User: How can a small helical binder cover a hydrophobic patch while also satisfying the acidic and basic side chains around it? That is the problem at this site on a CoA-binding domain-containing protein from Pseudomonadota.

Target: MRTITQILRDSKIIAIVGMSNKEDRASNEVGAYLQHNGYRILPVNPSYAGQTIHGETVYASLQEAADAIAGSGQRIDIVDCFRKSEDIGPIARDAIAVRASCLWMQLDIENQAAADLARAAGLDVVMNHCIKIEHRSLEG

Starting 67-residue minibinder: NNLSEEERKRIMRVPIRQLAEKLAEIALREFKEKHAGEDLGGVTDSFILRYFISDIEHALIKELLGE

Co-folded model of the target and the binder:
């Protein structure tokens, strides 16, 4: 399993599951932060599918986001989850299905069963960490 | 005492963190009042508080310590 530092330095494409279109929500602010720091974000939220957030199309599902970039030979590196701990199971299965490299659960989000499933499939797993906070630690 | 600049910055991080925690509690209370009854996307109050603490602390360190 890679360290958080390695994951962040190796990654280019981050799907943000549960991203809000409201600018004062953490998921929206984290998306903006990541984009400003050179990551491509893929917002995933069925409630906002078809809208645009930070200049990116919002996808109804992780599979649709993966399909949208597959034609250019790209795949999702990190699945960044802004969902309740009990709702992570299906997201972990979707992350495995699209062959993502990392399942990332934001602050106060932990699901050990989902983590075990993703790790057994070869994904790195991060729980209970904010990707923005961790990325700022890299920049010093 | 004749502390180094790095030692002085290290000492200052404690009261900065404590201030950030107090400001984050205020910010969370105001955020919840503004958005009463709204779905916040499945995140907990604890998530929001921890996020606010980190964001405020970062801003204070940058502004006050030049980092």
């Amino acid at each position: 399993m890679r360290t958080i530092t390695q994951i962040l330095r190796d990654s280019k494409i981050i799907a943000i599951v549960g991203m809000s279109n409201k600018e004062d929500r953490a998921s929206n602010e984290v998306g903006a932060y990541l984009q400003h720091n050179g990551y491509r974000i893929l917002p995933v939220n069925p409630s906002y599918a078809g809208q645009t957030i930070h200049g990116e199309t919002v996808y109804a599902s992780l599979q649709e986001a993966a399909d949208a970039i597959a034609g250019s030979g790209q795949r999702i590196d990190i699945v960044d989850c802004f969902r309740k701990s009990e709702d992570i199971g299906p997201i972990a299965r979707d992350a495995i299905a699209v062959r993502a490299s990392c399942l990332w659960m934001q602050l106060d989000i932990e699901n050990q069963a989902a983590a075990d499933l993703a790790r057994a499939a070869g994904l790195d797993v991060v729980m209970n960490h904010c990707i923005k906070i961790e990325h700022r630690s890299l920049e010093g | 005492n004749n502390l180094s600049e790095e030692e002085r910055k290290r000492i200052m991080r404690v009261p900065i963190r404590q201030l950030a925690e107090k400001l984050a509690e205020i910010a969370l209370r105001e955020f919840k009042e503004k958005h009463a009854g709204e779905d916040l996307g499945g995140v907990t109050d604890s998530f929001i508080l921890r996020y606010f603490i980190s964001d405020i602390e970062h801003a204070l360190i940058k502004e006050l310590l030049g980092e």

Reply: Burying nonpolar surface generally helps, but polar groups that lose their water need new partners. All structures and binding outcomes here are computed predictions, not measurements. Each mutant is made from, and compared with, the best design so far, the incumbent.

User: Binder F47, in helix 2, rests against target A26, F82, Q106, L107 and I109. Is F47M beneficial, detrimental or neutral?

Reply: Strongly detrimental, by prediction. No reliable binding arrangement emerges, perhaps because flexible methionine cannot fill the space of a flat ring.

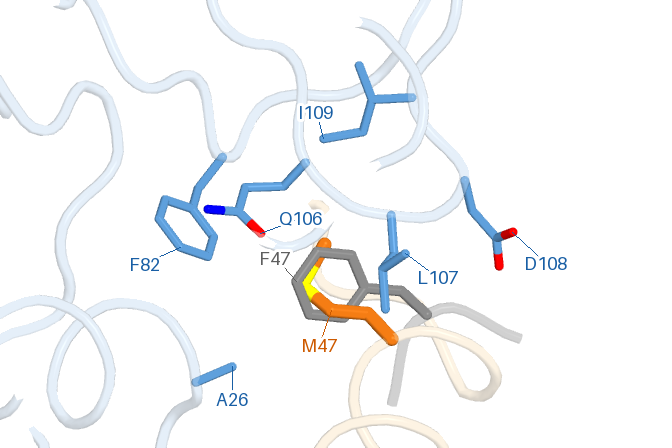
F47M, with the old side chain gray, the new one orange, and target A26, F82, Q106, L107, D108 and I109 blue. Only one of the repeated predictions is pictured each time, with dashes for its possible hydrogen bonds; some don't hold up in repeat predictions, and the text doesn't count them.

User: Binder I53, in helix 2, has no steady target contact. How does I53T compare with the incumbent in affinity?

Reply: It is predicted to outperform the incumbent and is carried forward. Threonine makes no lasting contact either, but binder R50 gains a salt bridge with target D108, so the benefit is probably indirect.

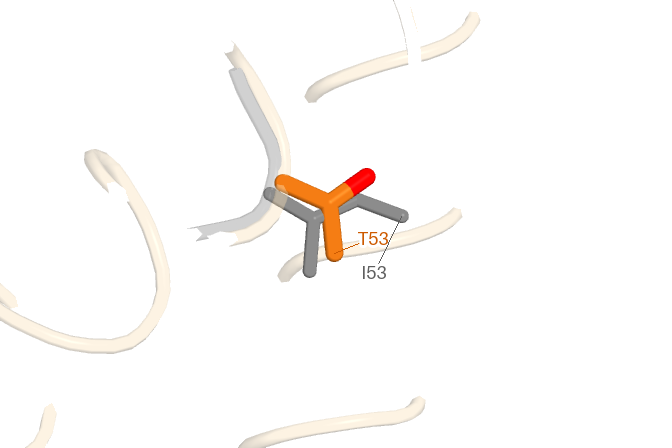
I53T, with no target residue near enough to draw.

User: Binder R50, in helix 2, has that bridge, lies against target L107 and hydrogen-bonds to N128. Say whether R50Y raises binding.

Reply: It doesn't; predicted binding drops sharply. The binder sits differently, with tyrosine only grazing target R99. Losing arginine's charge and hydrogen-bonding reach plausibly undoes the original placement.

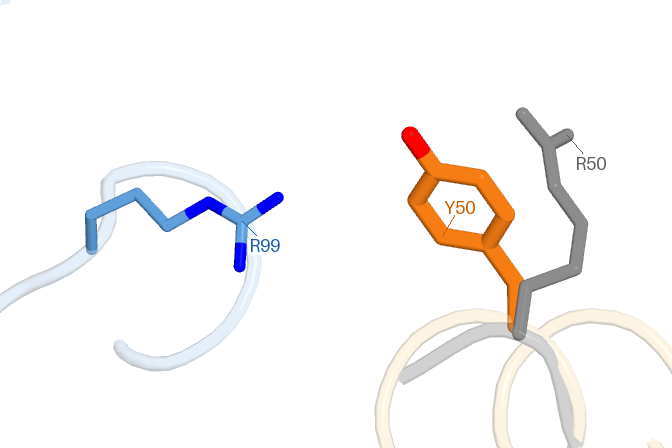
R50Y near target R99, with the old binder laid onto the new pose.

User: Binder Y51, in helix 2, contacts target A26, E29, V30, C130 and K132, hydrogen-bonding to E29 and K132. Is Y51Q worse at binding than the incumbent?

Reply: Yes, it is predicted to be far worse, and its placement is uncertain. Glutamine can form hydrogen bonds, but probably lacks the reach and broad surface to combine them with tyrosine's packing.

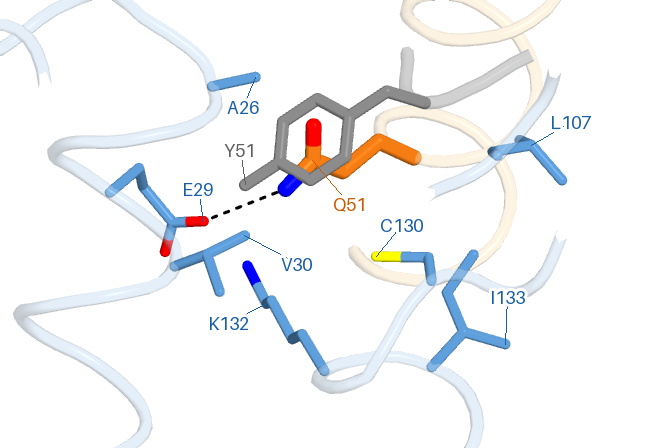
Y51Q among target A26, E29, V30, C130 and K132.

User: Binder S54, in helix 2, touches target I133 and hydrogen-bonds to R136. Is S54E likely to strengthen binding?

Reply: No, it is expected to weaken it. Glutamate still touches I133 but loses the bond to R136 without forming a salt bridge, and binder F47 loses target Q106. A small polar group seems to fit better.

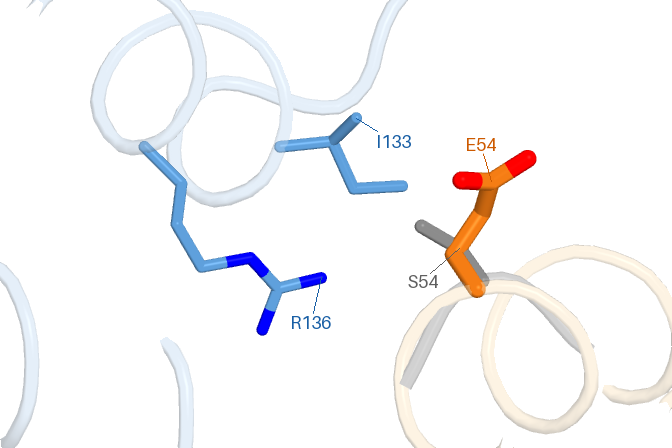
S54E beside target I133 and R136.

User: In the incumbent, binder F47 meets target A26, F82, Q106 and L107. Does F47L tend to improve or spoil binding?

Reply: It spoils predicted binding badly, leaving no dependable pose. Leucine is nonpolar too, which suggests that hydrophobicity without the ring's size and shape is insufficient.

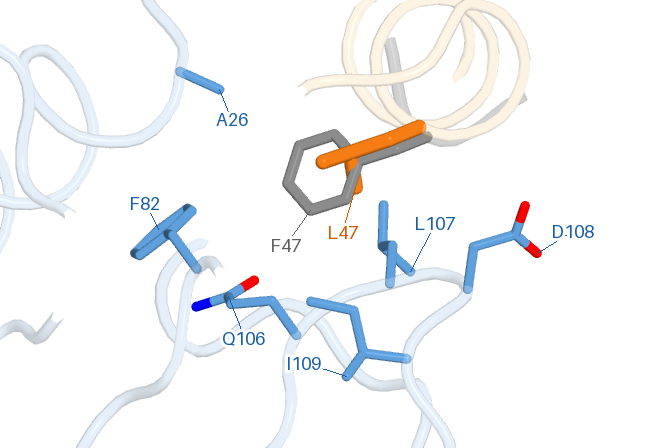
F47L laid onto the earlier design's pose, near target A26, F82, Q106 and L107.

User: With those same F47 contacts, and T53 now in the binder, choose a label for F47M: beneficial, detrimental or neutral.

Reply: Detrimental, by a large predicted margin. The complex again cannot be placed with confidence, so T53 apparently does not compensate for the missing ring.

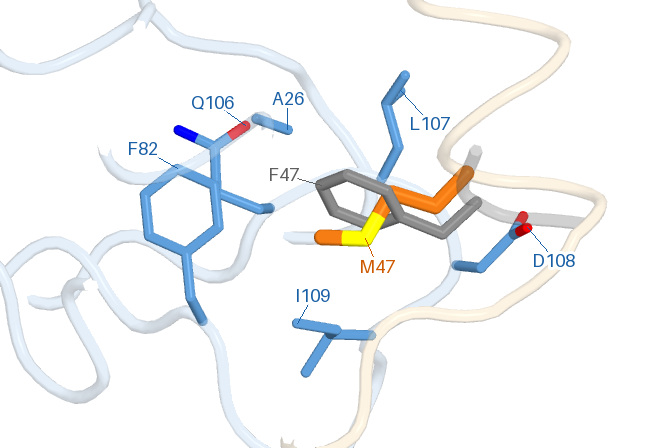
F47M near target A26, F82, Q106 and L107.

User: Binder D55, in helix 2, forms salt bridges with target K132 and R136, close to the like-charged E29. How does D55E compare with the incumbent?

Reply: It comes out ahead in predicted affinity and becomes the incumbent. Both bridges persist, as does the nearness to E29. Binder G42 gains a backbone-to-backbone hydrogen bond with target K84, while binder Y51 loses packing against target V30 and K132. The longer acid may let the binder settle differently while keeping its charge partners.

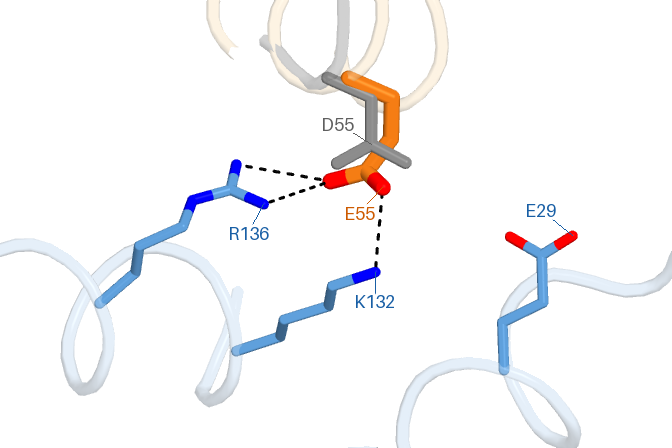
D55E with target E29, K132 and R136.

User: Binder F47 still lies against target A26, F82, Q106 and L107. Does F47M raise binding in this background?

Reply: It doesn't; it greatly lowers modelled binding. Methionine touches target L107 and D108, with a backbone hydrogen bond to D108, but misses the ring's other partners, which probably explains the cost. Binder G42 also loses its bond to target K84, and binder H35 its packing against target R25.

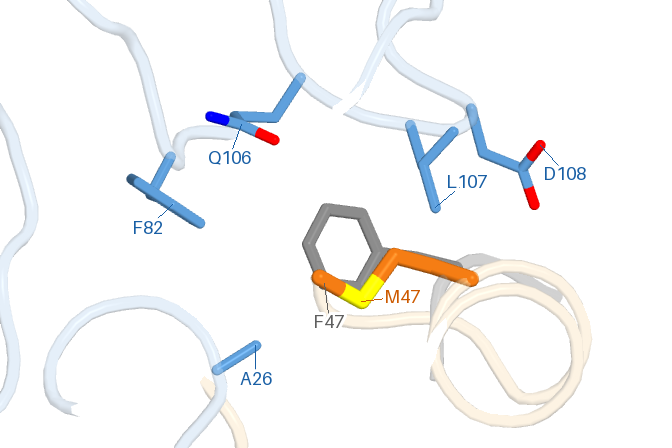
F47M beside target A26, F82, Q106, L107 and D108.

User: Binder D45, early in helix 2, makes no consistent target contact. Is the D45P mutant worse than the incumbent?

Reply: Yes, much worse in the prediction. Proline finds no steady partner, and the same binder G42 and H35 contacts disappear. Its rigid backbone may disturb the preceding loop as arranged in this design, though direct contacts offer no explanation.

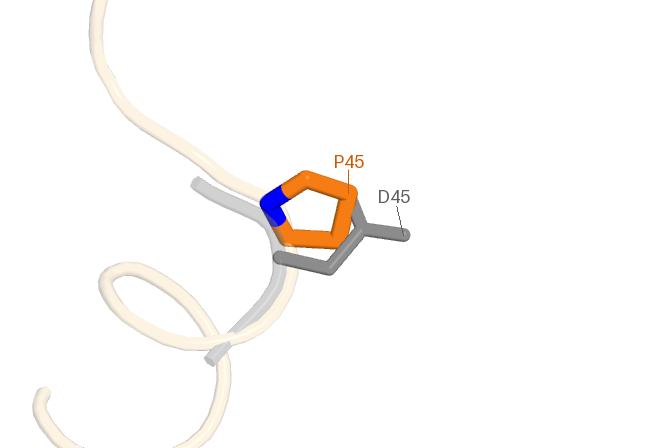
D45P, with no target residue within drawing distance.

User: Binder G41, in that loop, only brushes target F82. Is G41L likely to strengthen binding?

Reply: No, it is predicted to weaken it severely. Leucine merely skims target G18, N45, F82 and R83, and those binder G42 and H35 contacts are lost again. The loop may need glycine's small size or backbone freedom.

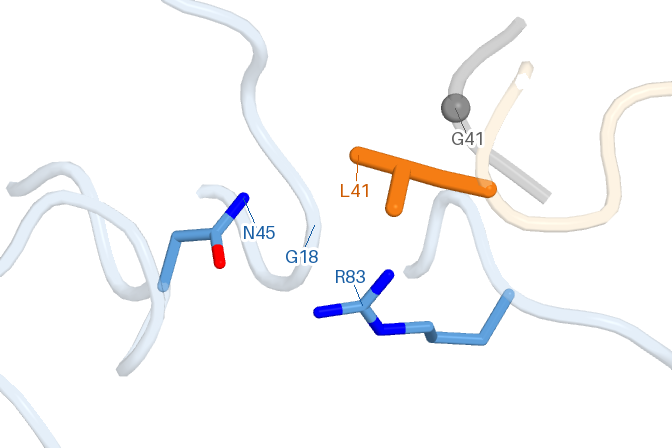
G41L near target G18, N45 and R83.

User: Binder V43, also in the loop, has no stable hold on the target. Does V43E tend to improve or spoil binding?

Reply: It improves computed binding, and the replacement is kept. Glutamate lies against target R25 and forms a salt bridge with it. Binder L40 gains packing and a backbone hydrogen bond with that arginine, and binder E38 pairs with target K22. These gains appear to outweigh the loss of the same G42 and H35 contacts and of binder S46's hydrogen bond to target D108.

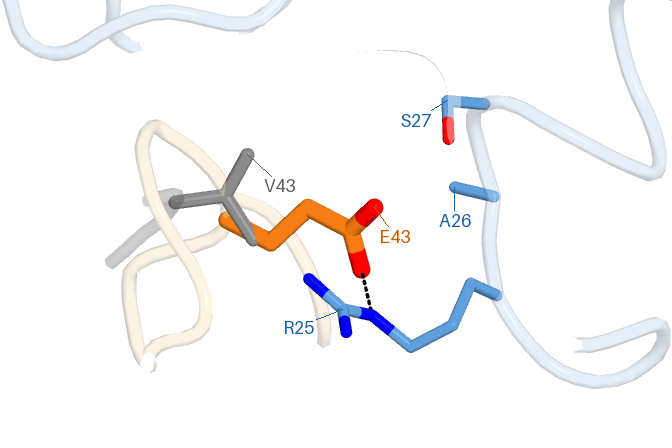
V43E with target R25, A26 and S27.

User: With the loop thus engaged, binder F47 retains target A26, F82, Q106 and L107. Which label fits F47M: beneficial, detrimental or neutral?

Reply: Detrimental, though the predicted loss is smaller than before. Methionine reaches target A26, F82, L107 and D108, but not Q106. Target D108 gains a backbone hydrogen bond with it and bonds with binder S46 and R50. However, binder L40 releases target R25, and binder G42 loses a backbone bond to target F82. Binder E43 may cushion the ring's absence without making up for it.

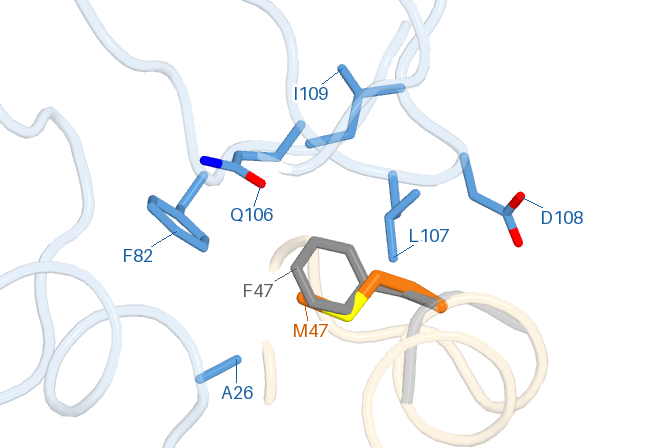
F47M among target A26, F82, Q106, L107 and D108.

User: Binder G37, in the loop, has no regular target partner. How does G37N compare with the incumbent?

Reply: It matches it closely in predicted affinity, so the incumbent stays. Asparagine finds no regular partner either, suggesting that this position contributes little directly.

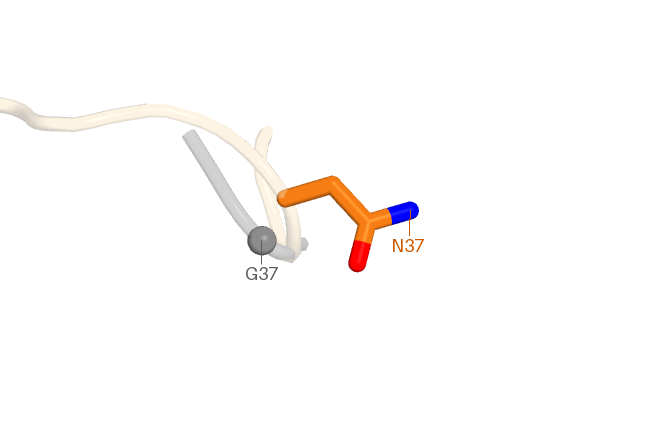
G37N, with no target residue close enough to show.

User: Binder D45 still lacks a steady target contact, but now has E43 nearby in its own chain. Say whether D45P raises binding.

Reply: It doesn't; predicted binding is flat, and D45 stays. Proline remains without a partner. Binder E43 gains hydrogen bonds to target S27, while target D108 trades a bond with binder T44 for one with S46. Tolerance of proline seems to depend on how the neighbouring loop is held.

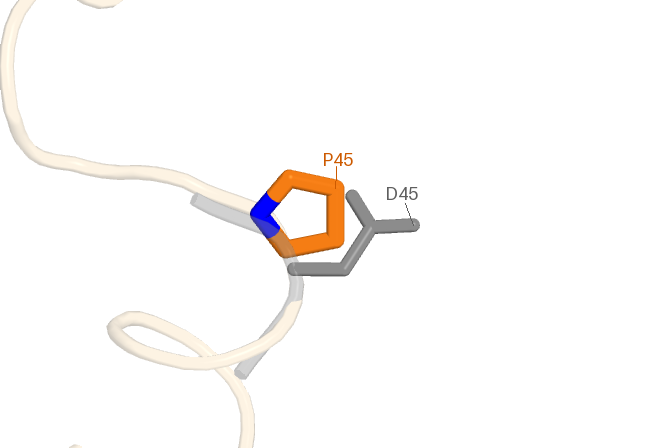
D45P, with no target residue near enough to appear.

User: Binder K34, in helix 1, forms a salt bridge with target D24. Is K34R worse at binding than the incumbent?

Reply: No, it is predicted to be equivalent, and it is not adopted. Arginine keeps the bridge, and binder H35 regains packing against target R25. Either positive side chain seems adequate.

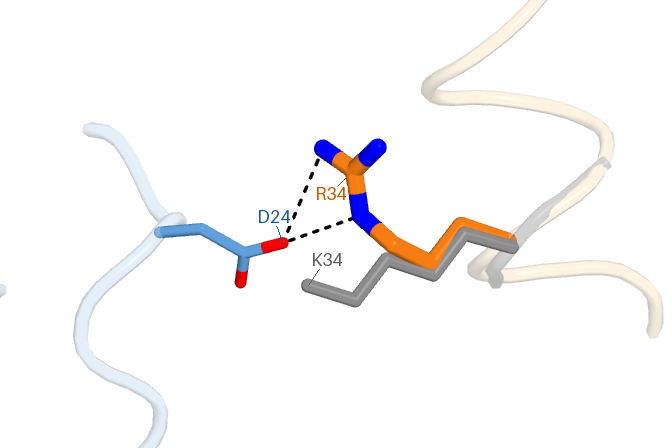
K34R beside target D24.

User: Given binder F47's packing against target A26, F82, Q106 and L107, is F47Y likely to strengthen binding?

Reply: No, it is expected to weaken it. Tyrosine keeps those partners and adds a hydrogen bond to Q106, so the contacts alone don't explain the loss. Stripping water from its hydroxyl may cost more than the bond returns.

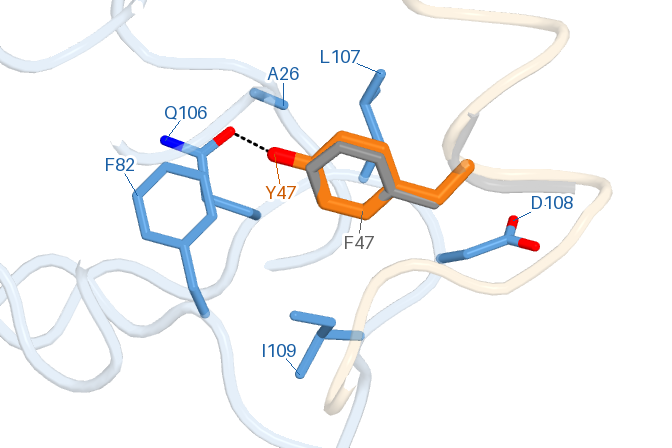
F47Y among target A26, F82, Q106 and L107.

User: Which design is best overall?

Reply: The V43E/I53T/D55E mutant, which is predicted to bind far better than the starting design and has a confidently modelled interface.

Its sequence: NNLSEEERKRIMRVPIRQLAEKLAEIALREFKEKHAGEDLGGETDSFILRYFTSEIEHALIKELLGE

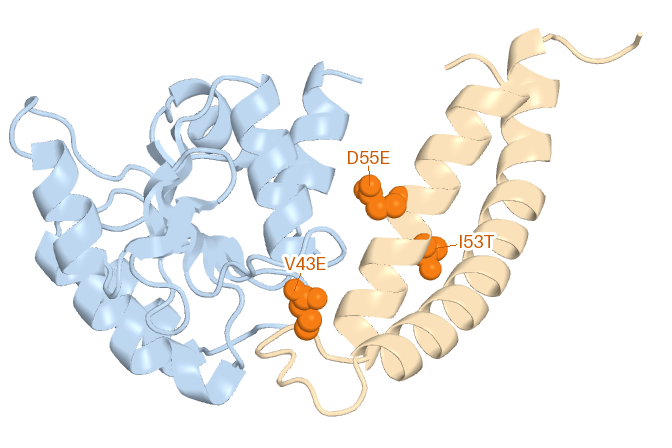
The final complex, with the target pale blue, the binder pale orange and the V43E/I53T/D55E side chains as orange spheres.

User: What does this target want from a binder?

Reply: The predictions favor an aromatic centre on binder helix 2: phenylalanine at 47 against target A26, F82, Q106 and L107, and tyrosine at 51 bonding to target E29 and K132. Around it, they favor arginine at 50 for target L107 and N128, a small polar serine at 54 for target I133 and R136, and glutamate over aspartate at 55 for target K132 and R136. Threonine is preferred to isoleucine at 53, apparently indirectly.

In the binder's loop, they favor glycine at 41 and glutamate at 43 facing target R25. On helix 1, lysine or arginine at 34 serves target D24.

They argue against methionine, leucine or tyrosine at binder position 47, tyrosine at 50, glutamine at 51, glutamate at 54 and leucine at 41. Proline at 45 is at best neutral, and is predicted to be very costly in the design lacking E43.